# Designing a minibinder for a bacterial YbaK/prolyl-tRNA synthetase domain protein

Target sequence: MAFLQAKNWLKKFNLEENIIQFSESTATVHEAAGALKCDDAQIAKTMAFLVNDEAILIVASGDKKIDNVKFKQYFHTKAKMVPAQELETLIGHEAGGICPFGIKENVKVYLDISLKEFDMIYPACGTSNSAVKLTLKELEKASNYLEYIDVCKKHED

Starting binder sequence: RSLAERIFARWKELAGSADPDEFELGLQQALGVDVEDVDNASPEARERAARAPDSFDLDPELLRAIREVVSQ

Predicted complex (target, then binder):
């Protein structure tokens, strides 16, 4: 199960004690923020994309969404999400619990600059009912990220 | 109306607004197809999309619209 993979990975950084498991649904950003009594922007969502036939992860603030123009400027290709049925094979996690912890060896991880708004952030932790409380520095260490990027936009009304 | 148009319209009803960029990403994740190919999605892909779980990645109203329309 993806939760155990994420937990074992976080244990290497002494962060497994920061994991929070919920008895209620936290599958959506709003549900998770409600359960944690935090801002939607403090939820960190992890999105999986195919770039040149390779899977990558982008971690971003929960109240932002991908900007295809910025994505194309950085990656030189249009954003294409990994189909849900391929997530376990390519990333090692399933939809609803994607995180940068305990993933397949060759998956590149990028952090979006939207994450810099808050110091305390809450990524998912391998399941739809778990999160981990991290500082941005802890996320930087535990995600083994390649670099920061700017590929998101605000949610428009 | 095409399948894509029905999903987009339903999403706009549920959410009040709809982002075309997110729409494309949602179809890719849930149906495994690009927007121009939605009408060609296999019966198997539609069945999987009918059960697409919520996630942090996509608007839950989009996923609901996808689940509802592909189940019709």
């Amino acid at each position: 199960m993806a939760f155990l993979q994420a937990k074992n990975w976080l244990k290497k950084f002494n962060l497994e004690e920061n994991i929070i498991q919920f008895s209620e649904s936290t599958a959506t950003v709003h549900e998770a923020a409600g359960a944690l009594k935090c801002d939607d922007a403090q939820i960190a969502k992890t999105m999986a994309f195919l770039v040149n036939d390779e899977a990558i992860l982008i971690v971003a603030s929960g109240d932002k969404k991908i900007d295809n123009v910025k994505f194309k400027q950085y990656f030189h290709t249009k954003a294409k999400m990994v189909p849900a049925q391929e997530l376990e094979t390519l990333i090692g996690h399933e939809a609803g619990g994607i995180c940068p912890f305990g993933i397949k060896e060759n998956v590149k991880v990028y952090l979006d600059i939207s994450l810099k708004e808050f110091d305390m952030i809450y990524p998912a932790c391998g399941t739809s009912n778990s999160a981990v409380k991290l500082t941005l520095k802890e996320l930087e260490k535990a995600s083994n990220y390649l670099e920061y990027i700017d590929v998101c936009k605000k949610h428009e009304d | 109306r095409s399948l894509a148009e029905r999903i987009f319209a339903r999403w706009k009803e549920l959410a009040g607004s709809a982002d075309p960029d997110e729409f494309e990403l949602g179809l890719q994740q849930a149906l495994g197809v690009d927007v121009e190919d939605v009408d060609n999605a296999s019966p198997e892909a539609r069945e999987r999309a009918a059960r697409a779980p919520d996630s942090f990645d996509l608007d839950p109203e989009l996923l609901r619209a996808i689940r509802e329309v592909v189940s019709q």

All structures and outcomes here come from computed predictions, not from measurements.

## The binder's loop at position 56

Would you keep or drop the mutant with F to R at position 56? Keep it; predicted binding improves. In the starting binder, F56 rests against target residues including V29, I43, K45 and A124, and its backbone hydrogen-bonds to that of target A27. Arginine preserves this bond and most of the packing while adding hydrogen bonds to the backbones of target A44 and Y122. The site appears to suit a long side chain whose tip donates hydrogen bonds. This becomes the best design so far, and R56 is carried forward.

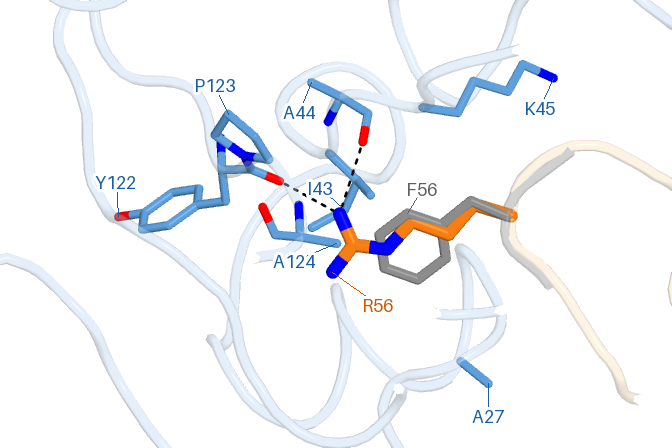
F to R at binder position 56, with the old side chain gray, the new one orange, and target residues including A44, K45 and Y122 blue. Here and below, any dashes link polar atoms that lie close in one sampled model; the discussion ignores those that don't recur across predictions.

## The binder's second helix

Does E to D at position 22 weaken or strengthen the binder's grip? Neither; the predicted grip is essentially unchanged. Both acids form a salt bridge with target K65, so the shorter one seems sufficient, although nearby binder D19 loses its packing on K65 and its salt bridge to target K153. The best design so far retains E22.

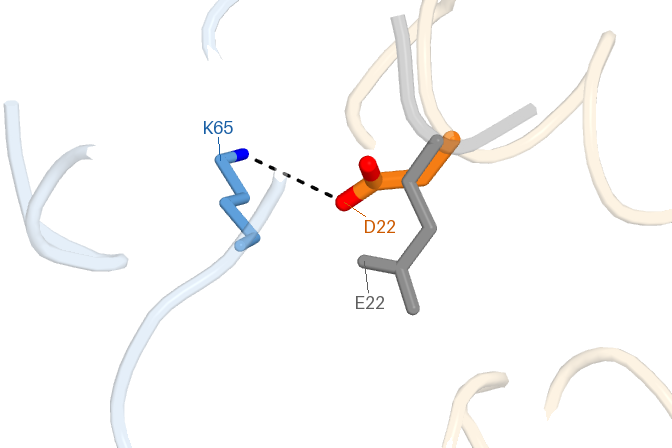
E to D at binder position 22, beside target K65.

Would Q to A at position 29 make a stronger or a weaker candidate? Neither; the two seem equivalent in the predictions. Alanine gives up glutamine's packing against target A84 but still touches target M81. The hydrogen bond to A84 also survives, since it joins two backbones, which may explain why trimming the side chain is tolerated. The mutation is not carried forward.

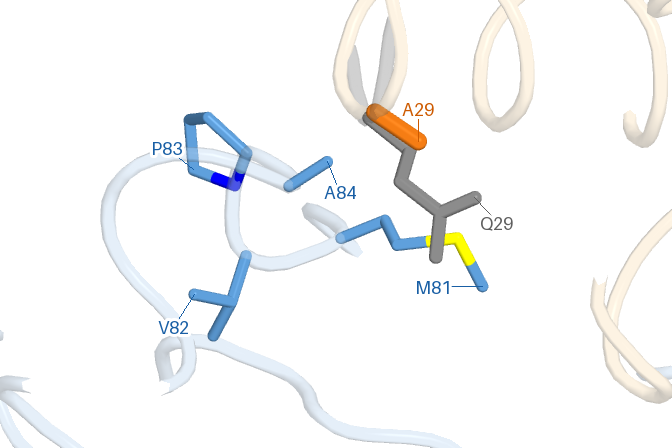
Q to A at binder position 29, with target M81 through A84.

## Helix and loop around target M81 and A27

Suppose L to W at position 58 were present: would the binder be poorer? Yes, it is predicted to be much poorer. Leucine lies against target M81, whereas tryptophan finds no lasting contact. Binder R56 also rearranges, leaving target V29 and gaining hydrogen bonds to target T26 and S130. The large ring probably cannot fit where leucine does, and L58 stays.

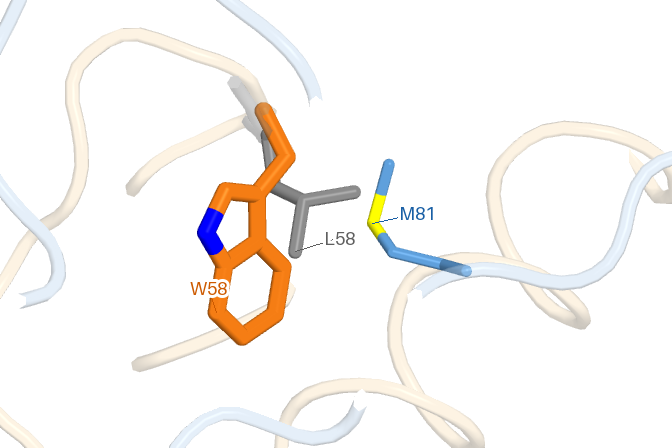
L to W at binder position 58, with target M81.

If the binder carried L to I at position 25, would binding get stronger? No, it is expected to weaken sharply. From the second helix, leucine reaches a hydrophobic patch made of target F49, I66, A79 and M81. Isoleucine touches only M81, while binder L58 loses that same partner and binder D19 loses its salt bridge to target K65. Since the two side chains are equal in size, branching closer to the backbone is the likely problem.

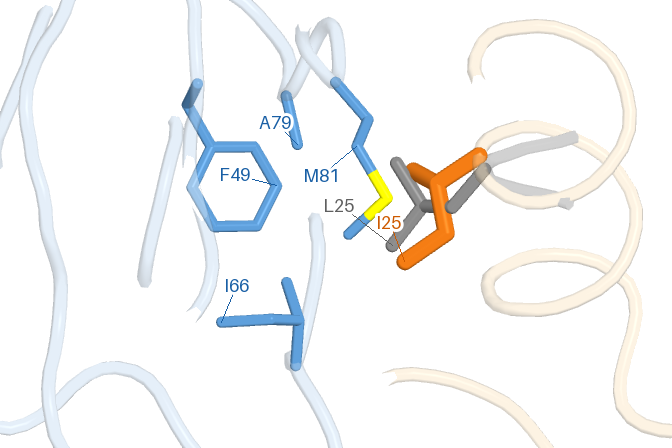
L to I at binder position 25, with target F49, I66, A79 and M81.

Does the mutant with L to D at position 58 hold onto the target as well as before? No, its predicted hold is far weaker. Leucine covers part of target M81, but with aspartate the binder cannot be placed reliably. A short, charged side chain is plausibly a poor partner for a nonpolar methionine.

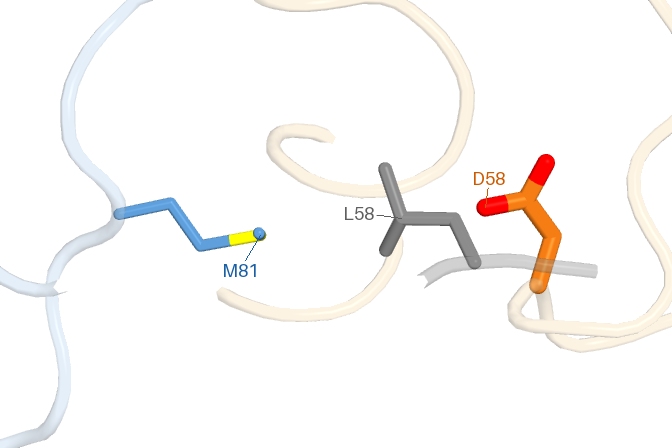
L to D at binder position 58, with target M81.

Would you keep or drop R to L at position 56? Drop it; predicted binding suffers greatly. Leucine maintains the backbone bond to target A27 and much of the packing, but loses touch with target A124. Its side chain also cannot supply arginine's hydrogen bonds to target A44 and Y122. Nonpolar contact alone apparently does not replace them.

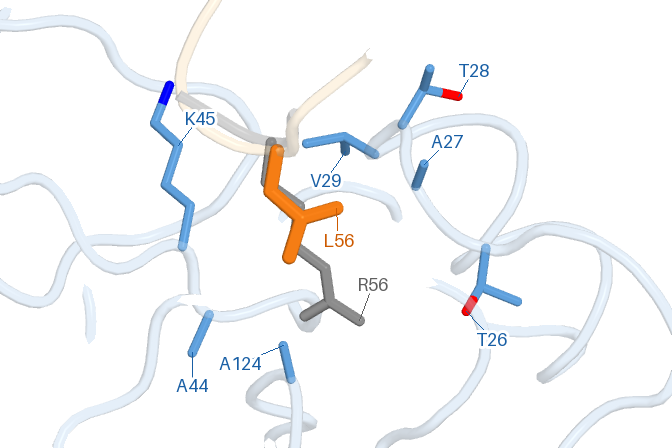
R to L at binder position 56, with target residues including A27, A44, K45 and A124.

Does Q to I at position 29 weaken or strengthen the grip? It weakens the modelled grip severely. Glutamine sits against target M81 and A84, while the mutant has no dependable bound arrangement from which to read contacts. Because alanine is tolerated, losing the amide is an unlikely cause. Isoleucine's branch may instead crowd the backbone pairing with A84.

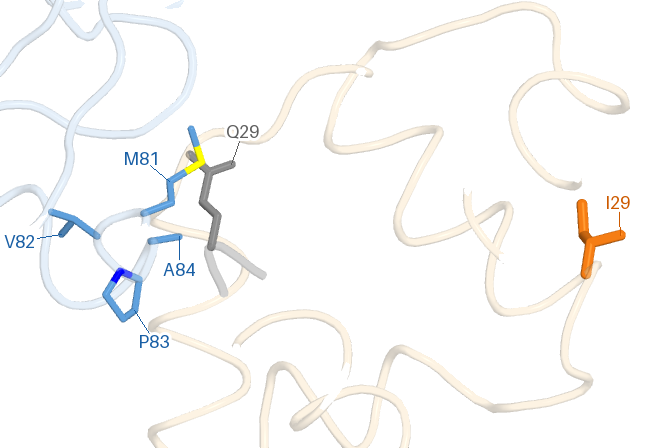
I in place of Q at binder position 29, overlaid on the earlier pose beside target M81 through A84.

## The binder's loop and the adjoining helix

Would D to L at position 57 make a stronger or a weaker candidate? A much weaker one, the prediction suggests. In the best design so far, aspartate contacts target M47; leucine contacts both M47 and target M81. That added packing does not explain the decline, which may reflect a need for the negative charge.

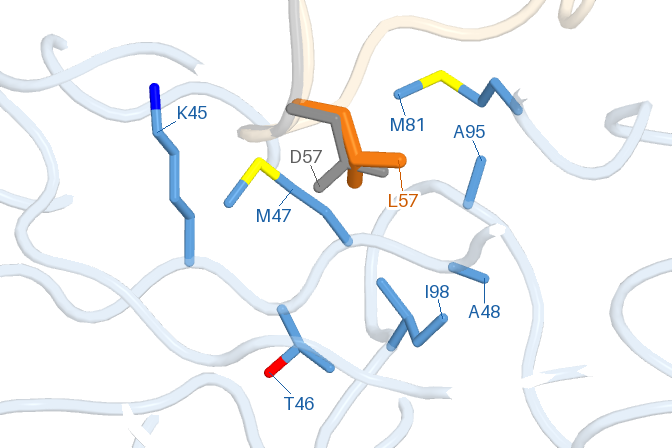
D to L at binder position 57, with target residues including K45, M47 and M81.

Suppose the binder had R to Q at position 56: would it bind more poorly? Yes, far more poorly by prediction, and its placement on the target becomes uncertain. Glutamine can donate hydrogen bonds, but it is shorter than arginine and uncharged. It may be unable to reach the backbones of target A44 and Y122 as arginine does.

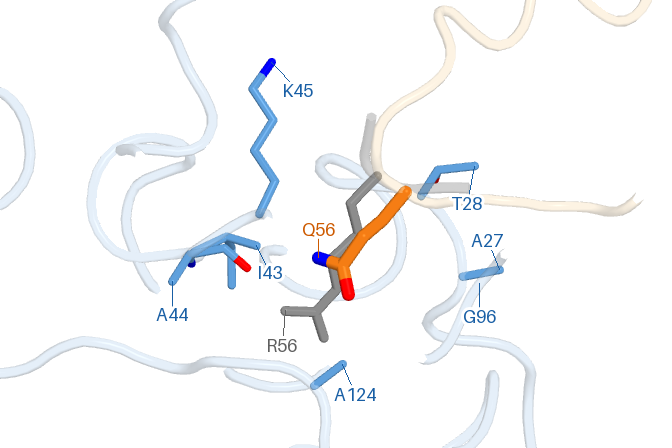
R to Q at binder position 56, overlaid on the earlier pose near target A27, I43, A44 and A124.

If the binder carried L to R at position 58, would binding get stronger? No, computed binding falls steeply. Leucine's contact with target M81 disappears, and arginine settles on no other partner. The binder also shifts, and its D19 separates from target K65. Together with tryptophan and aspartate, this points to a need for a nonpolar side chain of moderate size.

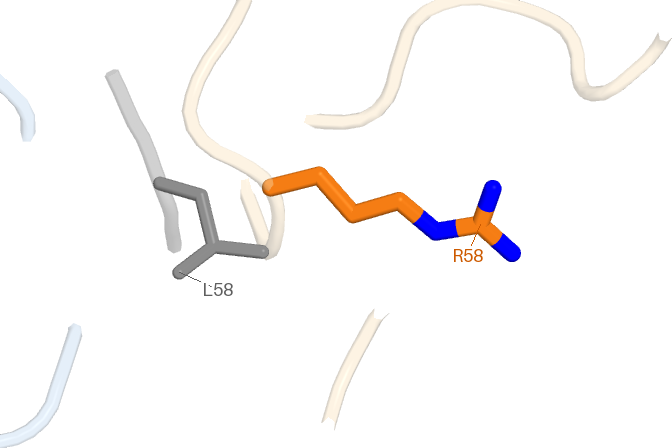
L to R at binder position 58, with the old binder overlaid on the new pose and no target residue near enough to draw.

Does the mutant with D to R at position 57 still hold on as well? No, it is predicted to hold on far less well. Aspartate rests on target M47, but the mutant yields no trustworthy bound structure. Both removing and reversing the charge are costly, which supports a preference for an acid without revealing the mechanism.

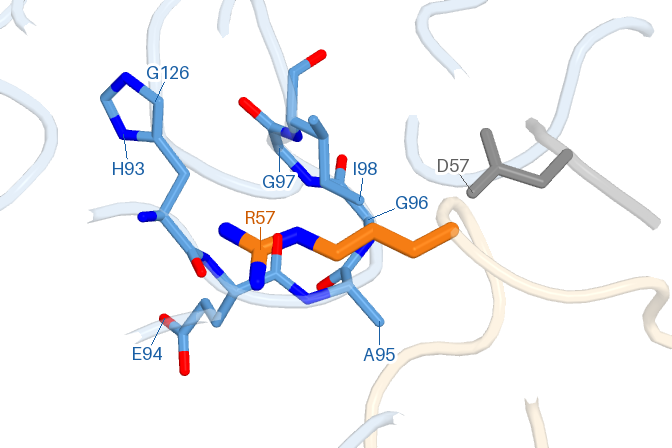
D to R at binder position 57, overlaid on the earlier pose near target H93 through I98 and G126.

Would you keep or drop P to R at position 60? Drop it; modelled binding suffers badly. Proline, in the binder's fourth helix, sits against target T28. Arginine only grazes T28 and target E31, and binder R56 loses its packing against target K45. Proline's compact, rigid ring may help to position the neighbouring loop.

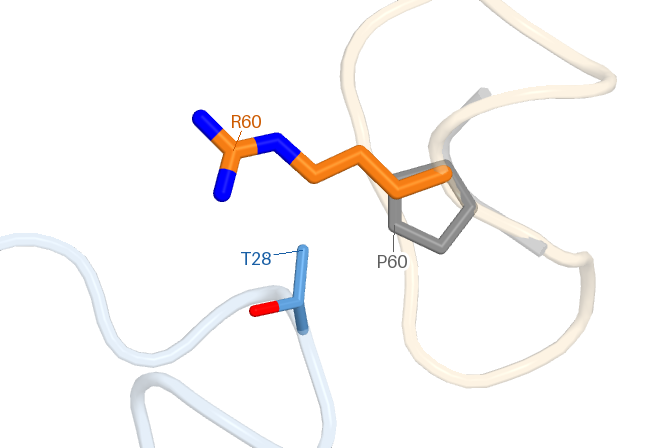
P to R at binder position 60, with target T28.

## The target strands bearing M81 and M47

Does Q to H at position 28 weaken or strengthen the grip? It weakens the predicted grip. From the second helix, glutamine leans on target K80 and hydrogen-bonds to the backbone of target M81. Histidine retains the K80 contact but loses the bond, perhaps because its ring cannot adopt the required angle. Binder D19 and D21 also lose contacts, which may contribute.

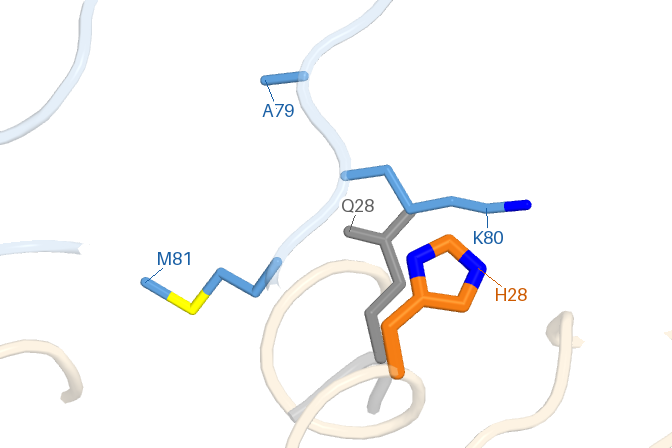
Q to H at binder position 28, with target A79, K80 and M81.

Would Q to S at position 28 make a stronger or a weaker candidate? Neither; predicted binding is about the same. Serine packs against target M81 instead of target K80 and preserves the hydrogen bond to the M81 backbone, although binder E24 loses its salt bridge to target K78. The hydrogen bond seems to matter more than side-chain length. The best design so far keeps Q28.

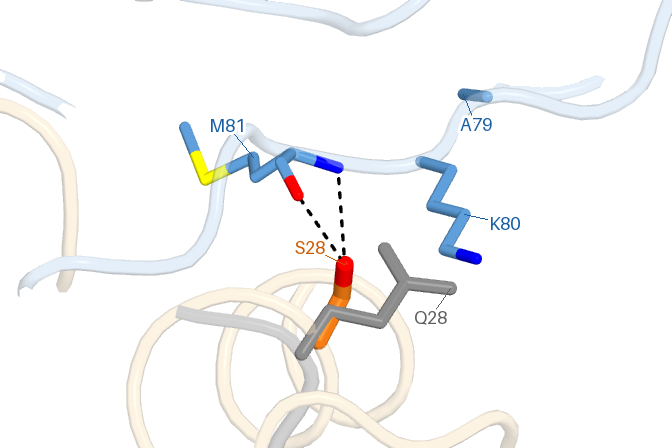
Q to S at binder position 28, with target A79, K80 and M81.

Suppose D to E at position 57 were present: would the binder be poorer? No, it is predicted to be better. Both acids touch target M47, so the contacts do not account for the gain. The longer side chain might place its charge more favorably, perhaps relative to target K45, though no salt bridge appears. E57 joins R56 in the best design so far.

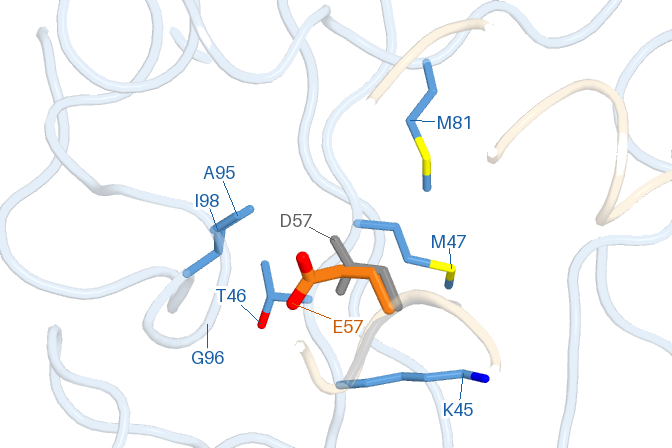
D to E at binder position 57, with target residues including K45, M47 and M81.

## The whole interface

The best design overall combines F to R at position 56 with D to E at position 57. Its interface is modelled with confidence, and its predicted binding is far better than the starting binder's.

Final binder sequence: RSLAERIFARWKELAGSADPDEFELGLQQALGVDVEDVDNASPEARERAARAPDSRELDPELLRAIREVVSQ

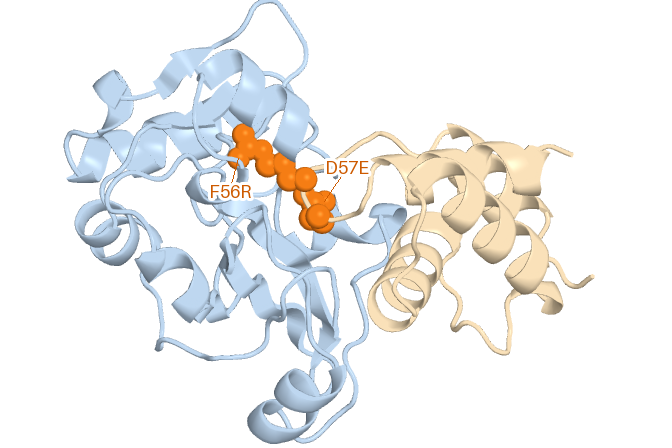
The final complex, with the target pale blue, the binder pale orange, and the mutated side chains R56 and E57 as orange spheres.

In the binder's loop, the predictions favor arginine at 56 to combine packing with hydrogen bonds to the target backbone, an acid at 57 (preferably glutamate), and leucine at 58 against target M81. Just beyond it, they prefer proline to arginine at 60.

In the second helix, they favor leucine at 25 for the hydrophobic patch, a side chain at 28 that hydrogen-bonds to the backbone of target M81, and glutamine or alanine at 29. Either acid serves at 22.

The predictions argue against isoleucine at 25 or 29, histidine at 28, leucine or glutamine at 56, loss of the acid at 57, and very bulky or charged residues at 58.